Side-chain edits in a nanobody against a Caenorhabditis F-box associated domain-containing protein

Target sequence: MRLDTITLTEQDLIQFLHKWISNEAYHNLETLSIYTEHRINIDLIRQAIEFEEYDPSHPEKRPADYRIDQSYVSSTPITLYLNQDFVEIKRITDGKRAFLALGPFDFDLLVHKD

Starting nanobody sequence: DVQLVESGGGLVQPGGSLRLSCAASGRTISNDAMGWFRQAPGKAREFVVAISSGGGTIDAVSLEGRFTISRDNAKNTVYLQINSLRPEDTAVYYCASVVGTLYTRAFSEGRVDYWGQGTLVTVSS

Predicted structure:
């Protein structure tokens, strides 16, 4: 899913993340990609969640790549290579993993495919 | 002014390899997301690969991992390594940049800040 022209705040993104982490909503979400027109405060979002950084000394701890079948950069599927751009978050009820990348204009969440 | 200048295009045989370069001037690209697009004759310009300022990459699945992007910030240059060349890879290849973004998934033609002039790759038998 991609949201381009919507004005979102840091608090809107934090609320979204908390609902996914707590398993209150978005149960079938695979990917979410959001582009904002204004700079967002990444640190505020990072401070509001618990996450694990990528550990390059132990690359086996997460998948090397992630396939996206419907992409905003291409009309055909793309492969995204998981790296230090991504932190890992977990849904607290079942331990479902997701990979989150944050930039000043970008918010991307990739729910792990088992 | 900011310029992206591609080089390295030419005529190659099927199964061969080619390395394209994109030299940037007018700004330092180390904080930019960089990418490559291509346009085959009679077709729309399409996404190939992109690299974040942090080194993360994405590529089109249809290209079967044959296209690898890398960056050399010391030379202010981005590269495209193309392996196992096929006739359908014949296209003009364009370097693209998105200023100041960490993340590669921001790439679309409408969000690209700077385009190169393109370099022609021709694959023939």
């Amino acid at each position: 899913m991609r949201l381009d022209t919507i004005t979102l705040t840091e608090q809107d993104l934090i609320q979204f993340l908390h609902k996914w982490i707590s398993n209150e909503a978005y149960h079938n979400l695979e990917t979410l990609s959001i582009y904002t027109e204004h700079r967002i405060n990444i640190d505020l979002i990072r401070q509001a969640i618990e996450f694990e950084e990528y550990d390059p000394s132990h690359p086996e701890k997460r998948p090397a790549d992630y396939r996206i079948d419907q992409s905003y950069v291409s009309s055909t599927p793309i492969t995204l290579y998981l790296n230090q751009d991504f932190v890992e978050i977990k849904r607290i009820t079942d331990g479902k993993r997701a990979f989150l990348a944050l930039g000043p204009f970008d918010f991307d969440l990739l729910v792990h495919k088992d | 002014d900011v310029q992206l200048v591609e080089s390295g295009g030419g005529l190659v045989q099927p199964g061969g390899s080619l390395r394209l370069s994109c030299a940037a001037s007018g700004r330092t690209i180390s904080n930019d997301a960089m990418g490559w697009f291509r346009q085959a004759p009679g077709k729309a310009r399409e996404f190939v690969v992109a690299i974040s300022s942090g080194g993360g990459t994405i590529d089109a699945v249809s290209l079967e991992g044959r296209f690898t992007i890398s960056r050399d910030n010391a030379k202010n240059t981005v590269y495209l390594q193309i392996n196992s060349l096929r006739p359908e890879d014949t296209a003009v290849y364009y370097c693209a940049s998105v200023v100041g973004t960490l993340y590669t998934r921001a790439f679309s033609e409408g969000r690209v800040d700077y385009w190169g002039q393109g370099t022609l790759v021709t694959v023939s038998s």

The site combined target strands, including Ile78 to Tyr81, with loops bearing Asp85 and Phe86. With each chain numbered sequentially, the binder's Thr57 and Asp59 in CDR2 and framework Val61 made backbone hydrogen bonds to target Tyr81, Thr79 and Pro77, respectively. In CDR3, Tyr103 lay against target Phe86, Ala101, Asp106 and Asp108, and Arg105 formed a salt bridge with target Asp108. Structures and binding changes were computed rather than measured, reflecting a model's assessment of each interface.

Under Gly55Tyr + Arg105Asn + Arg111Tyr, predicted affinity fell sharply below that of the starting design, the initial running best. No reliable pose emerged. Asparagine could not reproduce the salt bridge to target Asp108, a plausible cost, although bulk was also added near target Asn83 and Arg111 had rested on target Tyr35.

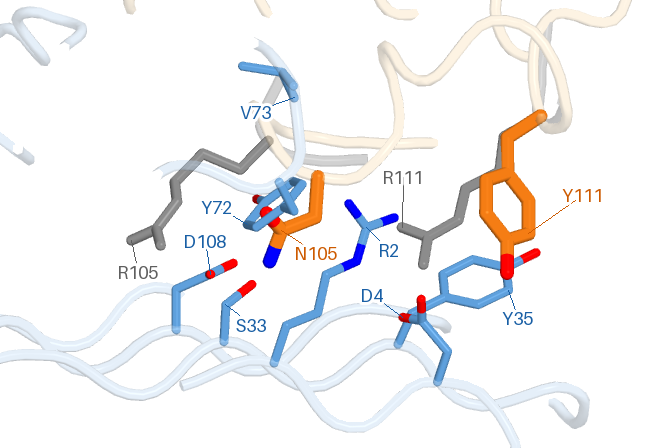
Arg105Asn and Arg111Tyr overlaid on the earlier pose near target Tyr35 and Asp108, with old side chains gray, new ones orange and target residues blue. These views use one predicted model apiece and draw its polar contacts as dashes; the text goes by what most predictions agree on, which may be fewer bonds.

Predicted binding after Asp59Glu + Gly100Ser + Phe107Val + Ser108Ile was far worse than that of the running best, and the binder could not be placed with confidence. The three CDR3 positions had only grazed the target, whereas Asp59 had hydrogen bonded to target Tyr81, an arrangement the longer glutamate may have disturbed.

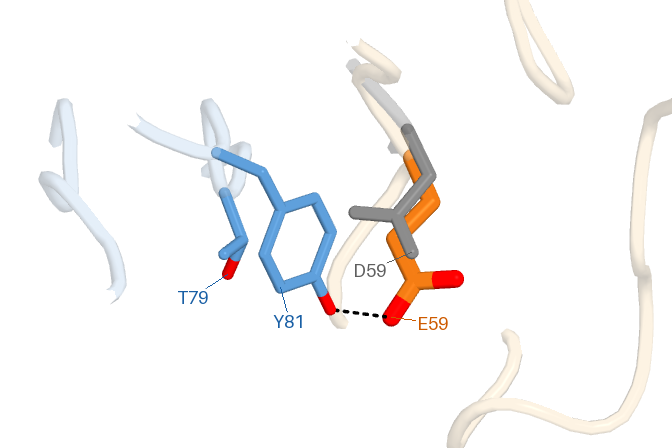
Asp59Glu beside target Thr79 and Tyr81.

The Thr57Ser + Ile58Pro + Leu102Tyr variant was expected to be much less able to bind. Its pose was uncertain. Ile58 had lain on target Leu80, between two backbone-bonded neighbours, where proline could have distorted the strand pairing. Tyrosine also added bulk where Leu102 had met target Gly103.

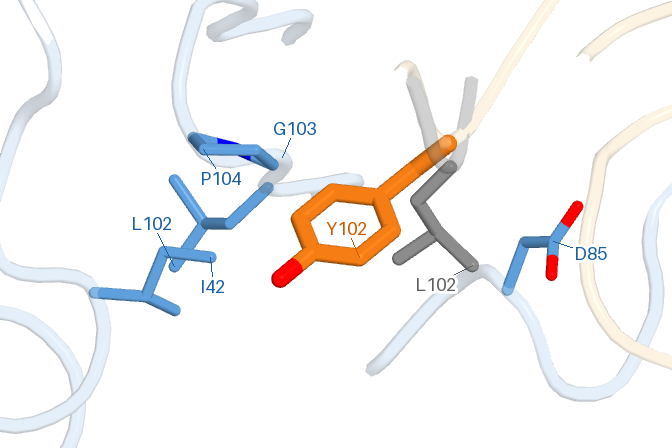
Leu102Tyr overlaid on the earlier pose near target Leu102, Gly103 and Pro104.

Computed against the running best, Gly56His + Arg105Tyr + Ala106Arg was strongly negative for binding. Again no dependable pose was found. The charge that paired with target Asp108 was removed, and larger side chains replaced small ones near target Asn83, Asp85 and Asp106.

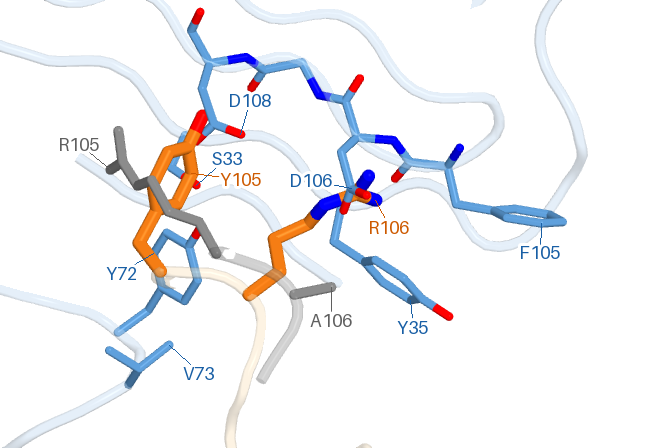
Arg105Tyr and Ala106Arg overlaid on the earlier pose near target Tyr35, Asp106 and Asp108.

For Gly55Ala + Asp59Asn + Tyr103Phe + Ser108Asn, the predicted verdict was a large loss. These modest edits removed, among other things, the charge beside target Tyr81 and the hydroxyl of the ring lying near target Asp106 and Asp108. With no settled pose, the cause remained unclear.

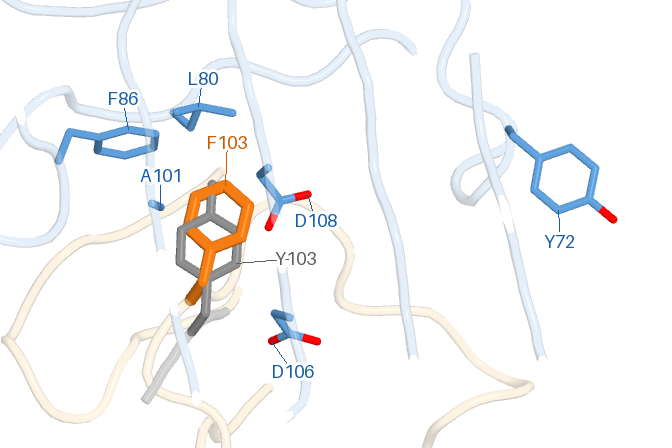
Tyr103Phe among target Phe86, Ala101, Asp106 and Asp108.

Under Asn31Asp + Gly54Ser + Phe107Thr + Arg111Glu, predicted affinity rose, and this variant became the running best. Ser54 hydrogen bonded to target Asp85, replacing glycine's backbone bond to target Gln84. Where phenylalanine had only brushed target Val73, Thr107 bonded to its backbone and rested on target Ile78. Glu111 traded packing on target Tyr35 for a salt bridge with target Arg2, despite the like charge of target Asp4 nearby. Position 31 still made no lasting contact. Together, the new interactions apparently outweighed the loss of Arg105's salt bridge.

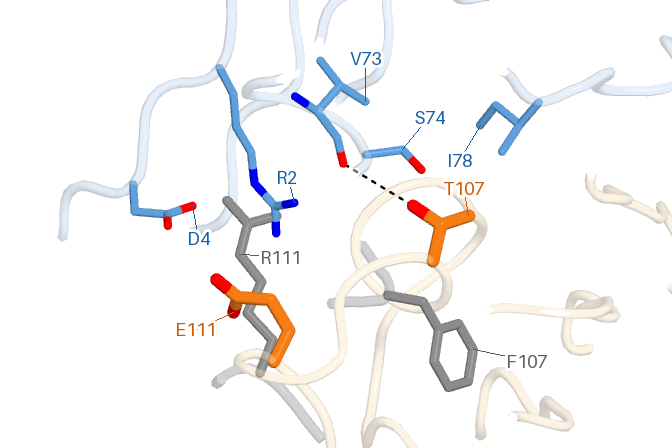
Arg111Glu and Phe107Thr near target Arg2, Asp4, Val73 and Ile78, with the old binder overlaid on the new pose.

Modelled binding after Gly100His + Tyr103Lys + Arg105Trp was far weaker than that of the running best, with no trustworthy pose. Tyr103 had packed against target Leu80 and Phe86 while hydrogen bonding to target Asn83 and Asp85, a dual role that flexible lysine probably filled poorly. Tryptophan also replaced the arginine lying on target Tyr35.

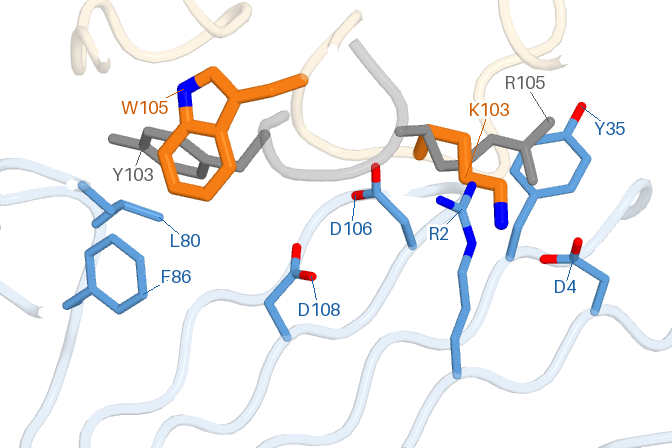
Tyr103Lys and Arg105Trp overlaid on the earlier pose near target Tyr35, Leu80 and Phe86.

The Ser54Ala + Tyr103Leu + Arg105Lys variant was predicted to be far less able to bind. Alanine lost the hydrogen bond to target Asp85, Leu103 retained only the packing on target Leu80, and Lys105 scarcely reached target Tyr35. Removing both hydroxyls and the aromatic ring seemed to leave a thinner interface.

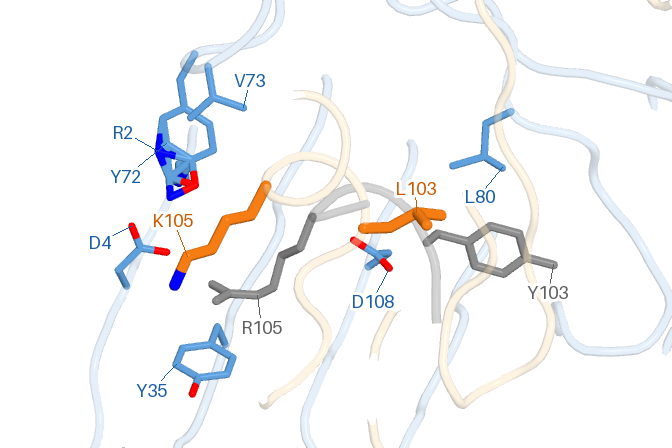
Tyr103Leu and Arg105Lys near target Tyr35, Leu80 and Asp108.

Compared with the running best, Ser54Lys + Gly56Leu + Gly100Glu was computed to be strongly unfavourable. No convincing pose formed. Lysine displaced the serine bonded to target Asp85, leucine brought a nonpolar group near that same acid, and glutamate risked repulsion from target Asp106.

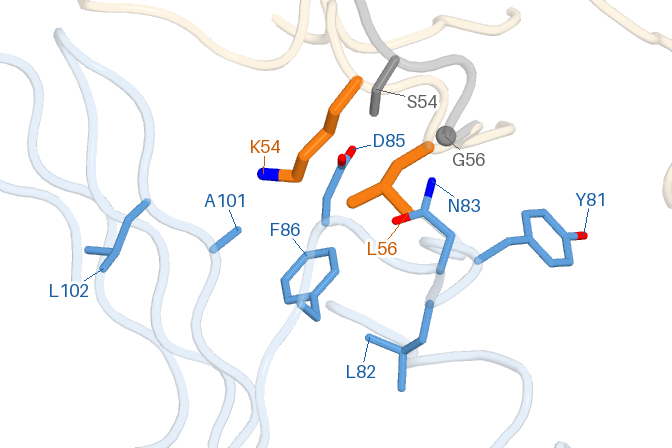
Ser54Lys and Gly56Leu overlaid on the earlier pose near target Asn83, Asp85 and Phe86.

For Ser54Asn + Thr57Tyr + Gly100Ser + Glu111Ile, the modelled verdict was a loss. Tyr57 kept the backbone bond to target Tyr81 and added packing against it, and Ser100 settled on target Phe105. However, Asn54 touched target Asp85 without hydrogen bonding, and Ile111 gave up the salt bridge to target Arg2. The added packing apparently did not repay these polar losses.

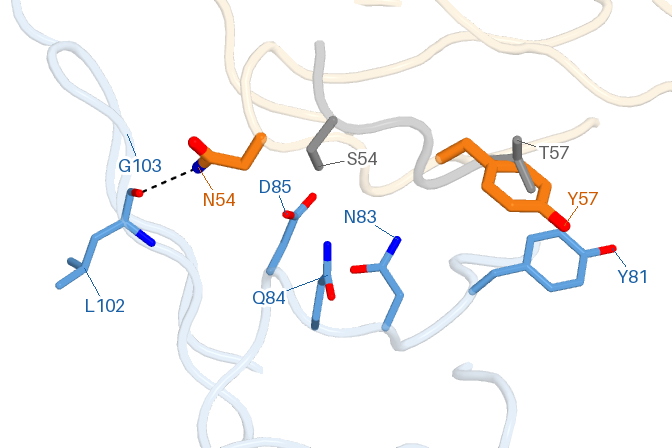
Thr57Tyr and Ser54Asn near target Tyr81 and Asp85.

Under Gly56Arg + Leu102Gly + Thr104His, predicted affinity went up, and all three edits entered the running best. The pose shifted. Where glycine had made only glancing contact, Arg56 lay across target Phe86 and Ala101 and formed salt bridges with target Asp106 and Asp108, a natural fit for a long side chain with a cationic tip. Gly102 surrendered leucine's contacts with target Ala101 to Gly103 and Asp106, perhaps making room. His104 exchanged threonine's bonds to target Ser33 and Asp108 for packing on target Arg2 and Tyr35 and a hydrogen bond to the latter. Ser54 now bonded to target Asp106, and Tyr103 to target Asp108.

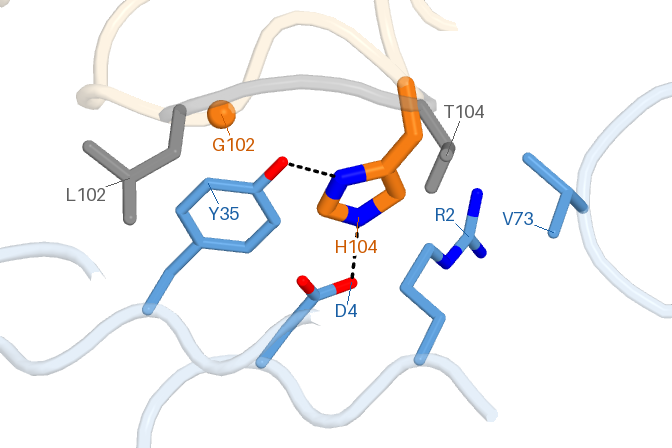
Thr104His and Leu102Gly near target Arg2 and Tyr35, with the old binder overlaid on the new pose.

Predicted binding after Arg56Lys + Arg105His + Thr107Asn was much worse than that of the running best. Lys56 preserved both salt bridges but lost contact with target Ala101, while positions 105 and 107 remained peripheral. Tyr103 and His104 lost their bonds to target Asp108 and Tyr35, respectively. Retaining the positive charge at position 56 was apparently not enough.

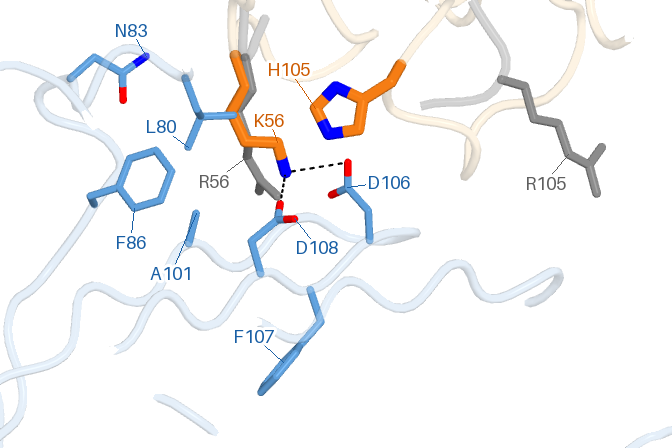
Arg56Lys and Arg105His near target Phe86, Ala101, Asp106 and Asp108.

The Ser52Ala + Thr57Pro + Tyr103Phe variant was expected to bind far less well. Proline, lacking an amide hydrogen, lost the backbone bond to target Tyr81. Phe103 still lay on target Leu80 but could not hydrogen bond to target Asp108. Ala52, like serine, hardly touched target Asp106, and Ser54 lost its bond to that acid. Salt bridges gained with target Arg2 and Arg39 did not appear to compensate.

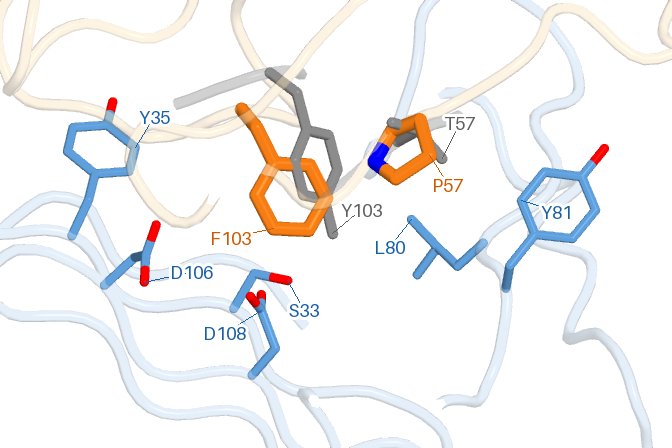
Tyr103Phe and Thr57Pro near target Leu80, Tyr81 and Asp108.

Computed against the running best, Ile29Phe + Ile58Val + Thr101Gly was positive for binding and was carried forward. The edited residues explained little: position 29 stayed off the target, Val58 covered target Ile78 to Leu80 as isoleucine had, and position 101 remained marginal. Elsewhere, Asp31 gained a salt bridge with target Arg39 and Arg56 bonded to the backbone of target Ala101, although His104 lost its bond to target Tyr35. The benefit may have arisen indirectly, through loop conformation.

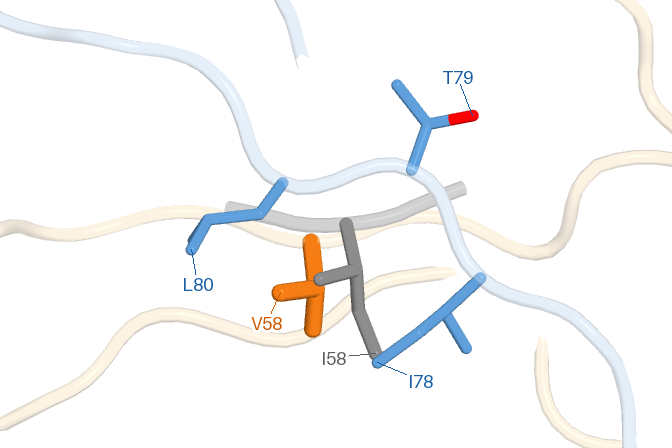
Ile58Val against target Ile78, Thr79 and Leu80.

For Arg56Leu + Gly102Asn + Tyr103Lys, the predicted verdict was a heavy loss. Leu56 still packed on target Phe86 but could form none of arginine's salt bridges or hydrogen bonds. In a shifted pose, Asn102 had no stable contact, and Lys103 left target Ser33, Leu80 and Asp108 to pair with target Glu37. That pairing seemed a poor substitute for engaging the two target aspartates.

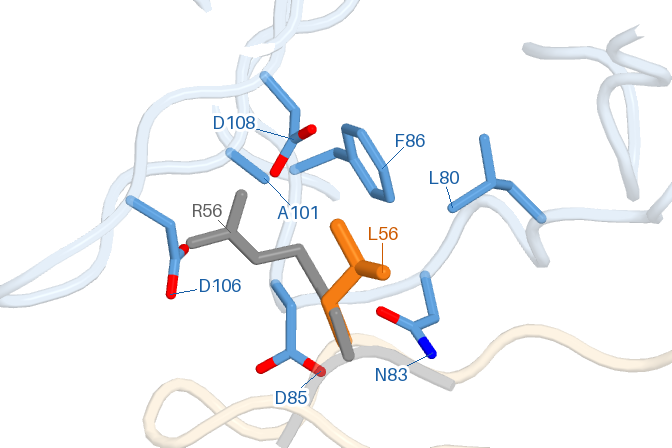
Arg56Leu near target Phe86, Asp106 and Asp108.

Under Arg56Leu + Asp59Trp + Gly101Trp, modelled affinity dropped steeply. Leu56 contacted only target Phe86. Trp59 kept the backbone bond to target Thr79 but lost the hydrogen bond to target Tyr81, while Trp101 found packing on target Asp4 and Tyr35. The bonds from Asp31 and Ser52 to target Arg39 and Asp106 also disappeared, suggesting that aromatic bulk could not replace the polar network.

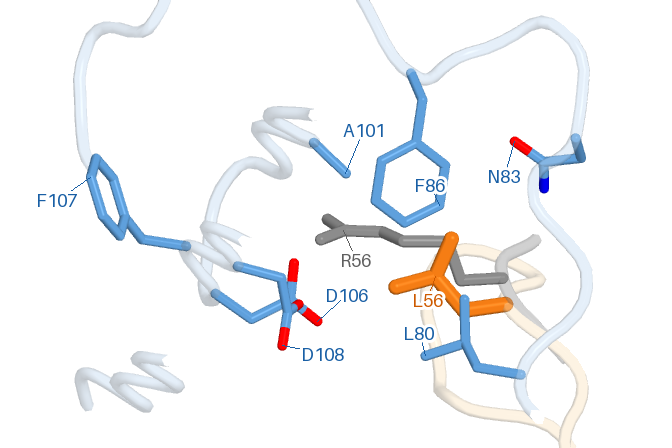
Arg56Leu among target Leu80, Phe86, Ala101 and Asp106.

Predicted binding after Asp31Ser + Ser52Pro + Ser53Thr + Gly100Leu was far below that of the running best. Ser31 lost the salt bridge to target Arg39, Pro52 lost the bond to target Asp106, and Thr53 and Leu100 offered little or no contact. The unedited Ser54 and Arg56 also lost hydrogen bonds, consistent with a disturbed CDR2 loop.

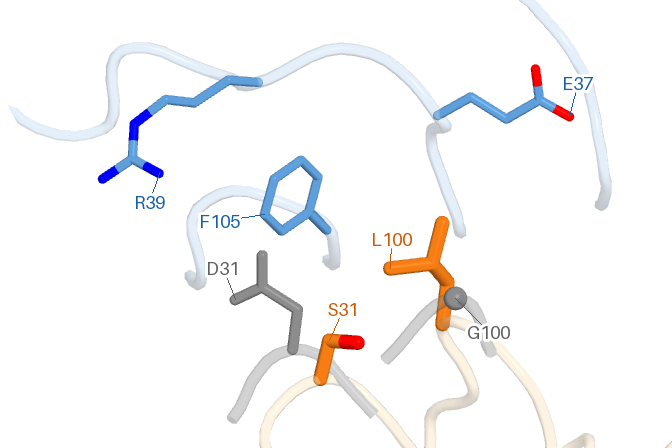
Gly100Leu and Asp31Ser near target Glu37, Arg39 and Phe105.

The best design overall therefore carried Ile29Phe + Asn31Asp + Gly54Ser + Gly56Arg + Ile58Val + Thr101Gly + Leu102Gly + Thr104His + Phe107Thr + Arg111Glu. It had a confidently modelled interface and was predicted to bind far better than the start.

Final nanobody sequence: DVQLVESGGGLVQPGGSLRLSCAASGRTFSDDAMGWFRQAPGKAREFVVAISSSGRTVDAVSLEGRFTISRDNAKNTVYLQINSLRPEDTAVYYCASVVGGGYHRATSEGEVDYWGQGTLVTVSS

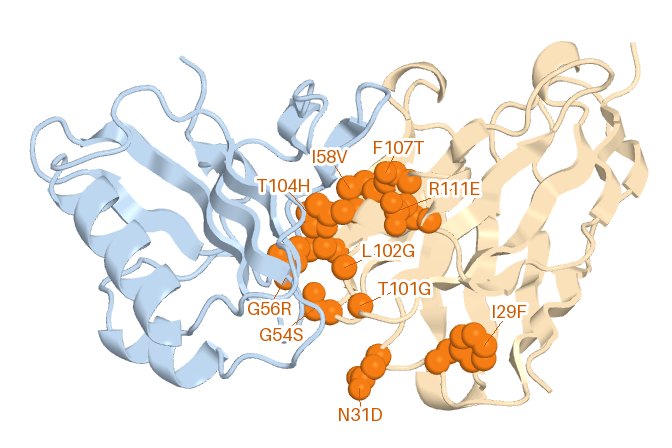
The final complex, with the target pale blue, the binder pale orange and side chains differing from the start as orange spheres.

Because edits always came in groups, the preferences of single positions remained inferences. The predictions favoured backbone pairing of binder positions 57, 59 and 61 with the target's Pro77 to Tyr81 segment, with an aliphatic residue at 58 covering target Ile78 and Leu80 and aspartate at 59 bonding to target Tyr81. They also favoured hydrogen-bond donors around target Asp106 and Asp108: serines at 52 and 54, arginine at 56 and tyrosine at 103, the latter two also supplying packing. At the margins, the preferred design set Asp31 against target Arg39, His104 against target Ser33 to Tyr35, Arg105 on target Tyr35 and Thr107 beside target Ser74.

The predictions argued against proline at binder positions 52, 57 or 58, and against trading polar bonds for hydrophobic bulk. Every variant that replaced Gly55, Asp59, Gly100, Tyr103 or Arg105, or Arg56 once it was present, was predicted to bind less well, even when the substitution was conservative.